# Substitutions in a nanobody directed at Gar1

The target is the H/ACA RNA-protein complex protein Gar1 from unclassified Candidatus Bathyarchaeota.

Target sequence: MRRSDGFLYPCSITGDNLNRIGRVLHISPSGKAVLKAETVPRIGDTVLNGKGRVVGRVFDILGPVDSPYVEVEVESKRKIVGRLLYVSPKPKNLKRKVKRRKPR

Starting nanobody (the binder), numbered sequentially along the chain: QVQLVESGGGLVQAGGSLRLSCAASGSDLRPFQAGWYRQAPGKQRELVAAILVFGETEYADSVKGRFTLSRDNAKNTVYLQMNSLKPEDTAVYYCNVKDGRSYWGQGTQVTVSS

Modelled complex:
């Protein structure tokens, strides 16, 4: 599906540089899933598992600048340690930014 | 700031059909998970059907083959087609949308009389 009007992607999201965050290392004392960042997301980003199920959102970015960690606020802590998590694509942000760049 | 408007519930005889709609407003195009949950009096809320961000669908065993979930991306609307309804399908049905936050509809009553 090619978007010219800002639709959801109906079936071709997975191959277009979906941002892998990393594996869940443990659950923090505050109940967040903690990942060592392979790709640094933005706070508030939607977090998915590999099937595209929403598991939560990015809560915070912590640790050294050259080796950051990501906290993810998750809906369920069960069986999440060791799982790979991904940032959902954000076509809605691109749509809003592009609209305001055409003075002639 | 997603708002959900549910419609299509009501009273139907056993064996009949209903189509529930859930229109998301205030948003244009978003990758989201959507689905329907139901809750009968005195029972826990249970998942009925979900469509994941990449389009995979999931159904509760009790509704497989009878219920079909679909999504119209142009209208940001999800539909639950409910066929071959049984009295045990009687419940309040709730639309749910997740994009990192969870949004719930107000609920729509479905009553299936024998």
């Amino acid at each position: 599906m090619r978007r010219s009007d800002g639709f959801l992607y109906p079936c071709s999201i997975t191959g277009d540089n979906l941002n892998r965050i990393g594996r869940v290392l443990h659950i923090s004392p505050s109940g967040k899933a903690v990942l060592k960042a392979e790709t640094v997301p933005r706070i508030g980003d939607t977090v998915l598992n590999g099937k595209g199920r929403v598991v939560g959102r990015v809560f915070d970015i912590l640790g050294p600048v050259d080796s950051p960690y990501v906290e993810v606020e998750v809906e369920s802590k069960r069986k999440i340690v060791g799982r790979l998590l991904y940032v959902s694509p954000k076509p809605k942000n691109l749509k809003r930014k592009v609209k305001r760049r055409k003075p002639r | 700031q997603v708002q959900l408007v549910e419609s299509g519930g009501g009273l139907v005889q056993a064996g009949g059909s209903l189509r529930l709609s859930c229109a998301a407003s205030g948003s244009d195009l978003r990758p989201f998970q959507a689905g329907w949950y139901r809750q009968a009096p005195g029972k826990q809320r249970e998942l009925v059907a979900a469509i994941l961000v990449f389009g995979e669908t999931e159904y509760a065993d009790s509704v497989k083959g009878r219920f079909t979930l679909s999504r119209d991306n142009a209208k940001n609307t999800v539909y639950l087609q409910m066929n071959s309804l049984k009295p045990e399908d009687t419940a309040v049905y709730y639309c749910n949308v997740k994009d990192g936050r969870s949004y719930w509809g107000q609920g729509t009553q479905v009553t299936v009389s024998s």

All structures and effects described here come from computational prediction, not from measurement.

## Trial 1

Together, D28S, P31I and L52F are predicted to destabilize the starting complex. In CDR1, Ile31 trades proline's contact with target Pro91 for packing against target Phe7 and backbone hydrogen bonds to Gly6 and Leu8. Position 28 has no steady contact either way.

The binder shifts, and in CDR2, Phe52 keeps only Arg53 of the target's Lys51–Arg53 loop. Binder Val53 also loses its backbone hydrogen bond to target Gly52. The looser hold on this loop may outweigh the CDR1 gains, and the starting design remains the running best.

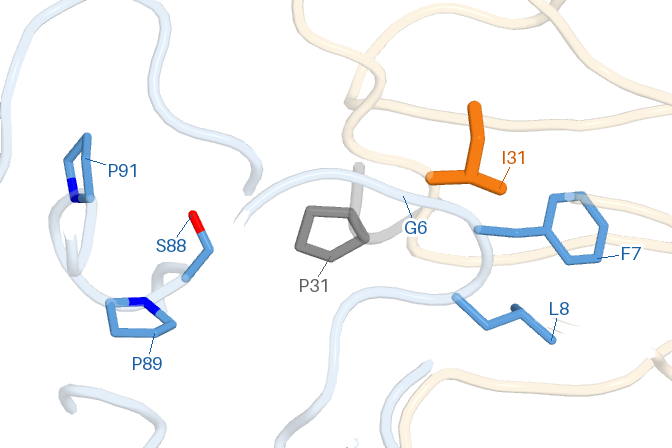
P31I near target Gly6, Phe7, Leu8 and Pro91, with the old side chain in gray, the new one in orange and target residues in blue. In every panel, a dashed line is a polar contact in that particular model; the text goes by what most predictions agree on, which may be fewer bonds.

## Trial 2

The combination of L52Y, G55E and G100V is predicted to be advantageous. Tyr52 preserves leucine's packing along target Lys51–Arg53, while Glu55 adds a salt bridge to target Arg3. In CDR3, Val100 rests against target Thr46 and Arg57, which glycine only grazed.

The binder repositions, bringing its Arg30 and Pro31 against target Phe7 and moving its Arg101 away from the like charge of target Arg57. Added packing and better charge pairing plausibly explain the gain, although no substitution is isolated. All three enter the running best.

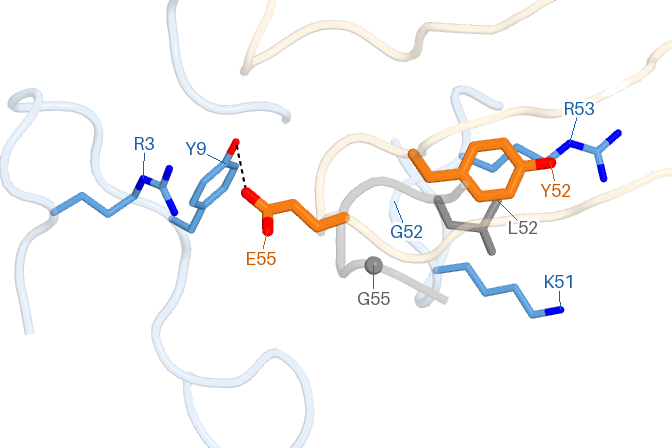
L52Y and G55E with target Arg3, Lys51, Gly52 and Arg53.

## Trial 3

D28G, R30G and P31N are jointly predicted to be damaging. Gly28 gives up contact with target Leu94. Gly30 loses arginine's salt bridge to target Asp5 and its packing against Phe7 and Tyr9. Asn31 hydrogen-bonds to the backbone of target Pro89 but loses proline's packing and the backbone bond to Ser88. The binder shifts, probably because CDR1 has less to hold it.

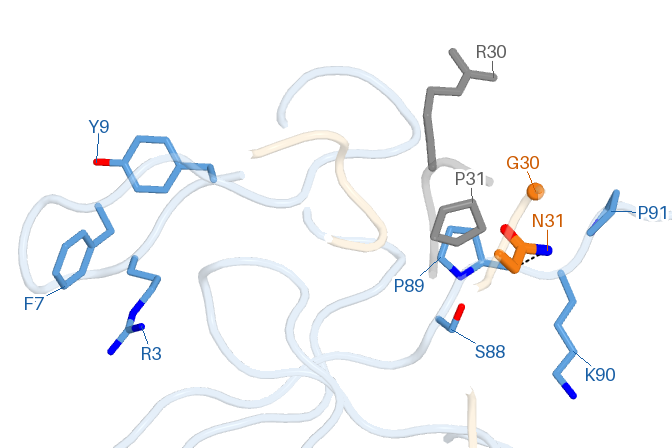
P31N and R30G near target Phe7, Tyr9, Ser88 and Pro89.

## Trial 4

D28G, F54Y and D99F are predicted to destabilize the complex severely. No reliable binding geometry emerges, so only the former contacts offer clues. Binder Phe54 lies among target Pro10, Leu48, Gly50–Gly52 and Tyr86, a largely nonpolar site that may not accommodate a hydroxyl. Crowding by Phe99 beside target Thr46 is another possibility.

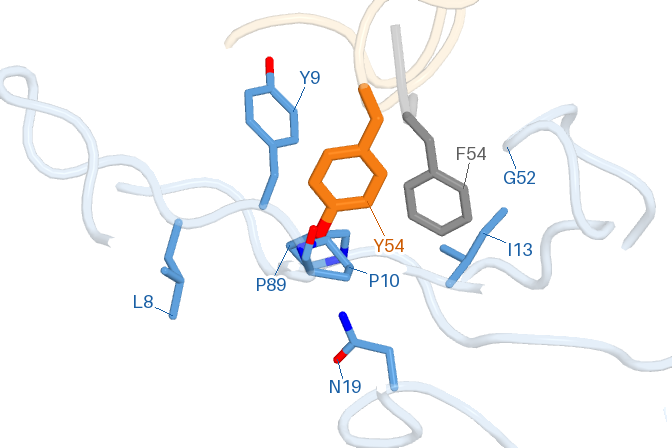
F54Y overlaid on the earlier design's pose, near target Pro10, Ile13 and Gly52.

## Trial 5

Pairing R30K with P31M is predicted to be damaging. Lys30 retains the positive charge but makes no steady contact, suggesting that arginine's reach and flat guanidinium group suit target Asp5, Phe7 and Tyr9. Met31 lies against target Lys90 and Pro91 but lacks the backbone bond to Ser88. Either loss could contribute.

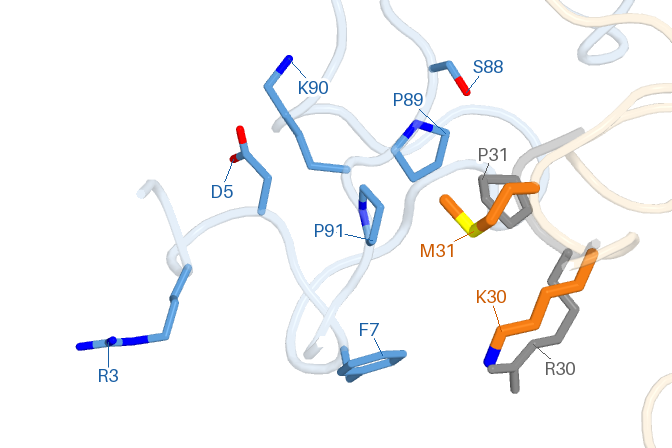
P31M and R30K with target Asp5, Phe7, Ser88, Lys90 and Pro91.

## Trial 6

S27I with R30W is predicted to destabilize the complex. Ile27 loses serine's marginal contact with the target. Trp30 packs against target Tyr9 and Pro10 but cannot form the salt bridge to Asp5. As the binder shifts, its Pro31 disengages from target Phe7 and Ser88, and the aromatic packing apparently does not compensate.

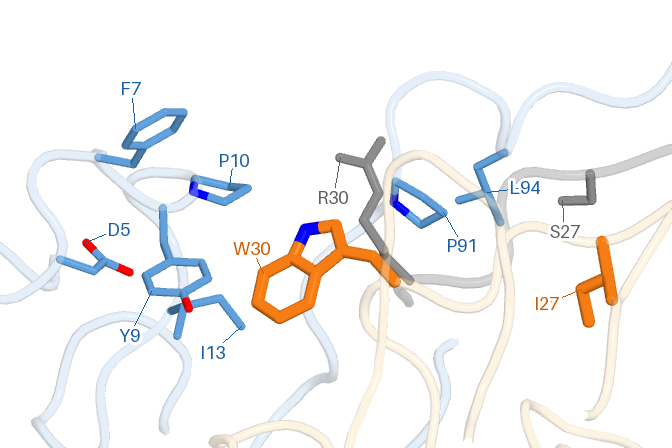
R30W and S27I near target Asp5, Tyr9, Pro10 and Leu94.

## Trial 7

S27G and P31R are predicted to be tolerated, with essentially no change. Gly27 gives up only glancing contacts. Arg31 keeps the backbone hydrogen bond to target Ser88 and the packing against Pro91, and adds a hydrogen bond to the Pro89 backbone. Proline therefore appears replaceable here, but the running best stays as it is.

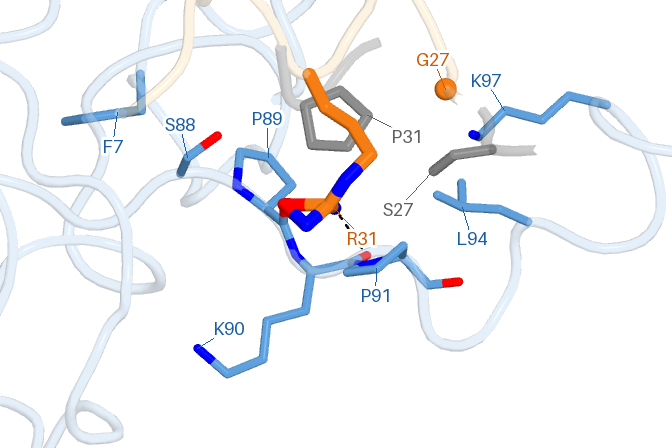
P31R and S27G near target Ser88, Pro89, Pro91 and Leu94.

## Trial 8

Combining R30K, P31A and F54L is predicted to be highly damaging. The model cannot place the binder with confidence. Lys30 already failed to hold arginine's contacts in trial 5, and the smaller Leu54 may underfill the site between target Leu48 and Tyr86. Their effects cannot be separated from that of Ala31.

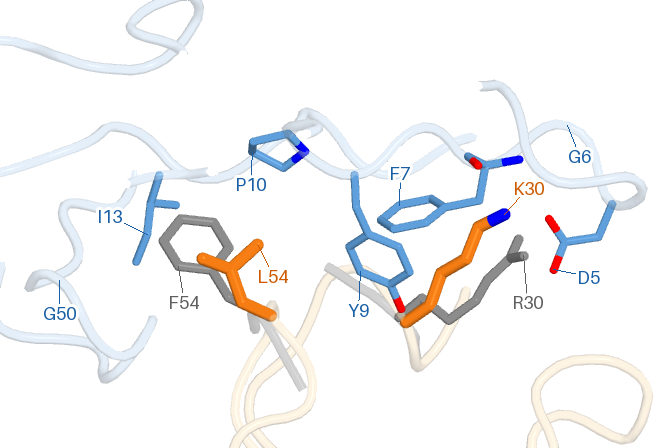
F54L and R30K superimposed on the earlier design's pose, near target Asp5, Phe7, Pro10 and Gly50.

## Trial 9

G26A and V100Y are predicted to stabilize the complex. Ala26 makes no steady contact, whereas Tyr100 keeps the packing against target Arg57 and gains a backbone hydrogen bond to target Thr46. An aromatic ring is a good partner for arginine, so Tyr100 is the likelier source of the gain, though it is not tested alone. Both substitutions join the running best.

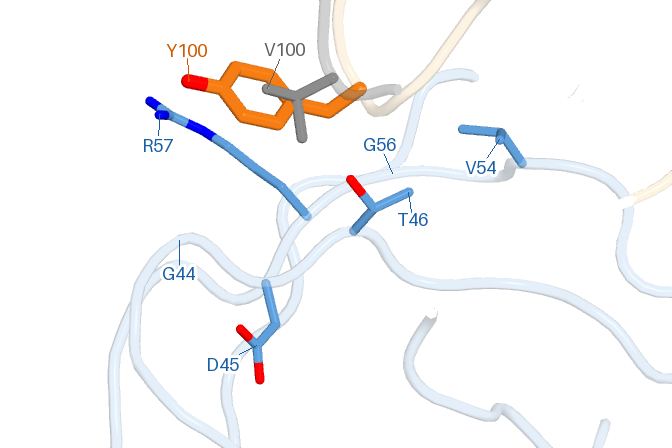
V100Y beside target Thr46, Val54, Gly56 and Arg57.

## Trial 10

V53M, F54Y and Y100W together are predicted to destabilize the complex sharply. The binder's placement becomes uncertain. Its Val53 normally fits against target Leu48, Gly52 and Pro89, where a longer methionine may disturb the backbone bond to Gly52. The other substitutions also enlarge contacting side chains, so crowding is a plausible cause.

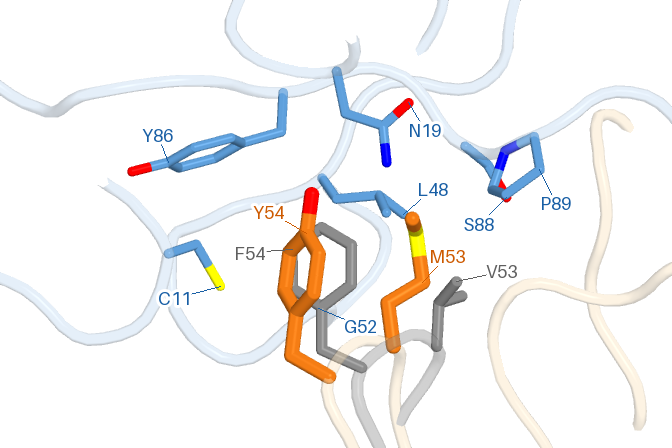
F54Y and V53M laid over the earlier design's pose, with target Leu48, Gly52, Tyr86 and Pro89.

## Trial 11

Y52S with Y100V is predicted to be very damaging. No dependable arrangement of the complex is found. Since Val100 supported a defined interface in trial 2, suspicion falls mainly on Ser52, which is probably too small to cover target Lys51–Arg53 as tyrosine and leucine do.

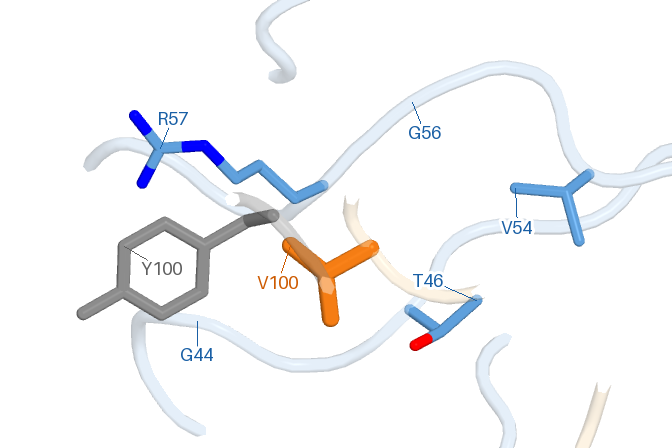
Y100V near target Thr46, Val54 and Arg57.

## Trial 12

Y52F, F54L and Y100V are predicted to destabilize the complex greatly. New contacts cannot be assigned. Binder positions 52 and 54 both hold the target loop around Lys51 and Gly52, so trimming both may loosen it. Phe52 and Leu54 each appeared in an earlier unfavorable combination, but neither is isolated.

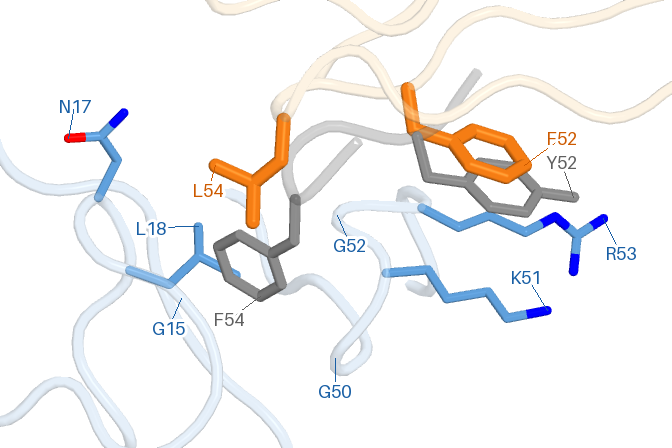
F54L and Y52F with target Gly50, Lys51, Gly52 and Arg53.

## Trial 13

The pair Q33D and Y100S is predicted to be severely damaging. The binding geometry is unresolved. Binder Gln33 hydrogen-bonds to the backbone of target Val54, a role the shorter, charged aspartate may not fill. Ser100 also removes the ring that lay against target Arg57.

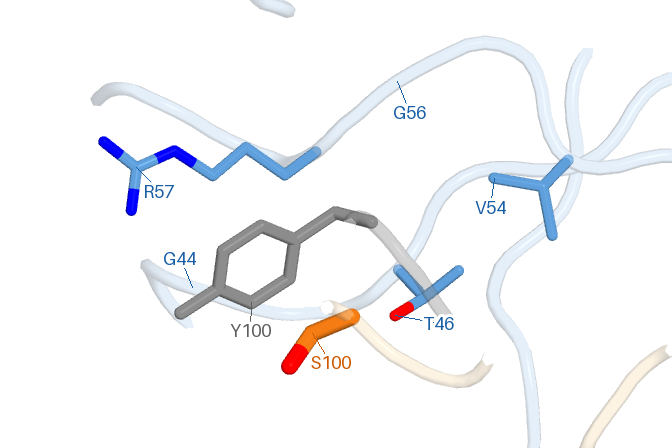
Y100S overlaid on the earlier design's pose, beside target Thr46 and Arg57.

## Trial 14

E56W and Y100E are predicted to destabilize the complex markedly. Again, no trustworthy placement results. Trp56 replaces an acidic CDR2 side chain touching target Lys51 with a bulky neutral one. Glu100 could in principle pair with target Arg57, but any such attraction does not rescue this combination.

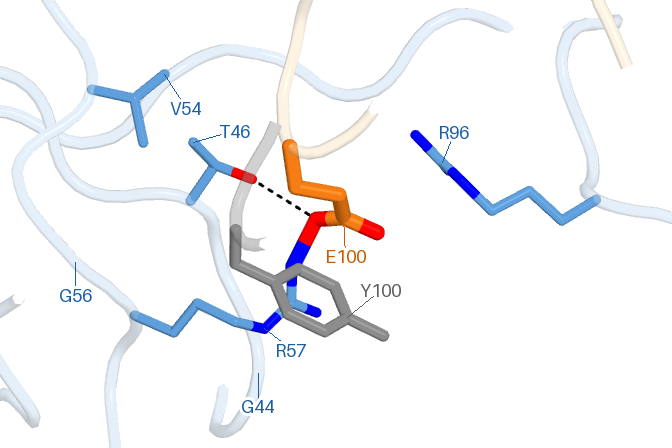
Y100E near target Thr46, Arg57 and Arg96.

## Trial 15

D28F with D99N is predicted to be highly damaging. The model finds no convincing position for the binder. Its Asp28 has no steady contact in the running best, and Asn99 is close in shape to the aspartate touching target Thr46, so the contacts do not explain the result. Losing negative charge against a basic target may contribute.

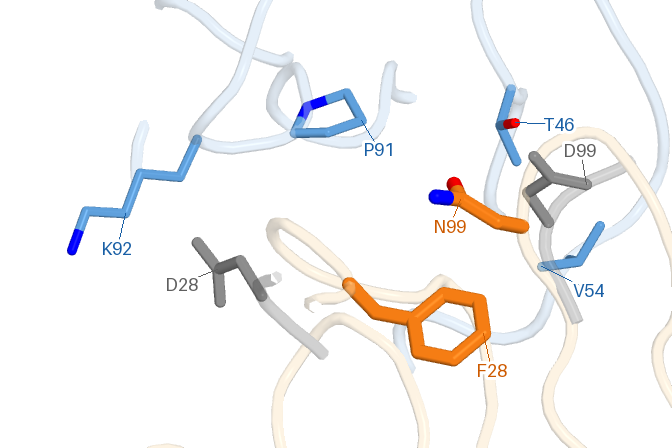
D99N and D28F superimposed on the earlier design's pose, near target Thr46, Val54, Pro91 and Lys92.

## Trial 16

V53F and Y100F are predicted to destabilize the complex strongly. The interface can no longer be modelled reliably. Phe53 may be too bulky for valine's place against target Leu48 and Gly52, consistent with the Met53 variant. Phe100 removes only a hydroxyl, although an effect of that loss cannot be excluded.

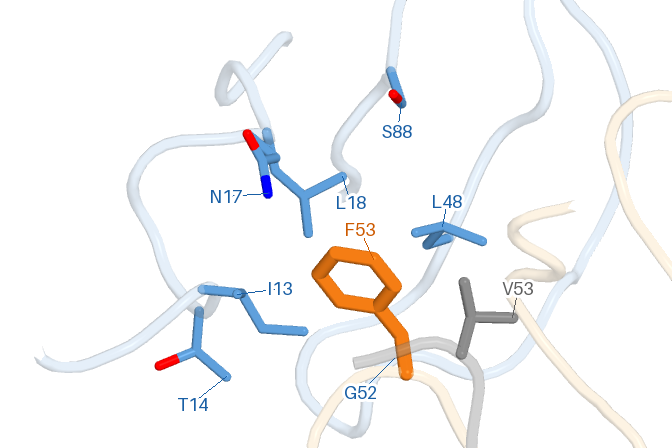
V53F with target Leu18, Leu48, Gly52 and Ser88.

## The resulting design

The overall best comes from trial 9 and carries G26A, L52Y, G55E and G100Y relative to the start. It is predicted to form a far more favorable complex, with a confidently modelled interface.

Final sequence: QVQLVESGGGLVQAGGSLRLSCAASASDLRPFQAGWYRQAPGKQRELVAAIYVFEETEYADSVKGRFTLSRDNAKNTVYLQMNSLKPEDTAVYYCNVKDYRSYWGQGTQVTVSS

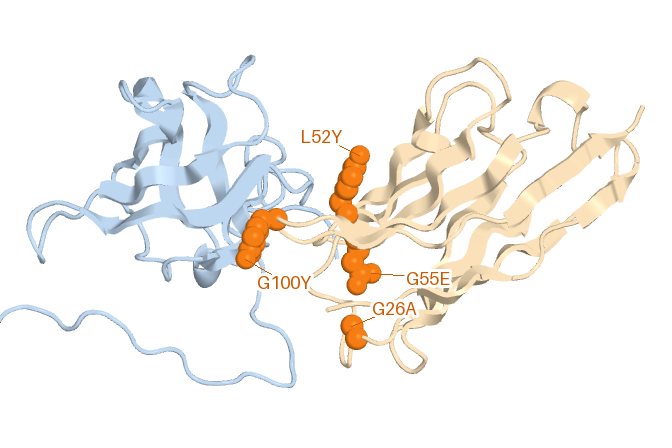
The whole final complex, with the target in pale blue, the binder in pale orange and side chains that differ from the start as orange spheres.

## What the predictions favor against Gar1

The predictions favor a close CDR2 fit around the target's Gly50–Arg53 loop. This calls for a large side chain such as tyrosine at binder position 52, a compact valine at 53 with its backbone bonded to target Gly52, and phenylalanine at 54 against target Leu48 and Tyr86. Binder Glu56 lies beside target Lys51.

In CDR3, the favored arrangement has Tyr100 against target Arg57 with its backbone bonded to Thr46, Asp99 touching Thr46, and Lys98 paired with target Glu75. In CDR1, Gln33 bonds to the target Val54 backbone, and either proline or arginine at 31 maintains the bond to target Ser88. Binder Arg30 and Glu55 form salt bridges in the trial 2 design, though these are not among the final design's steady contacts.

The predictions argue against shrinking binder position 52, enlarging 53, replacing Phe54 or Arg30, and removing acidic residues at 28, 56 and 99. Because every trial combines substitutions, these preferences for individual positions remain inferences.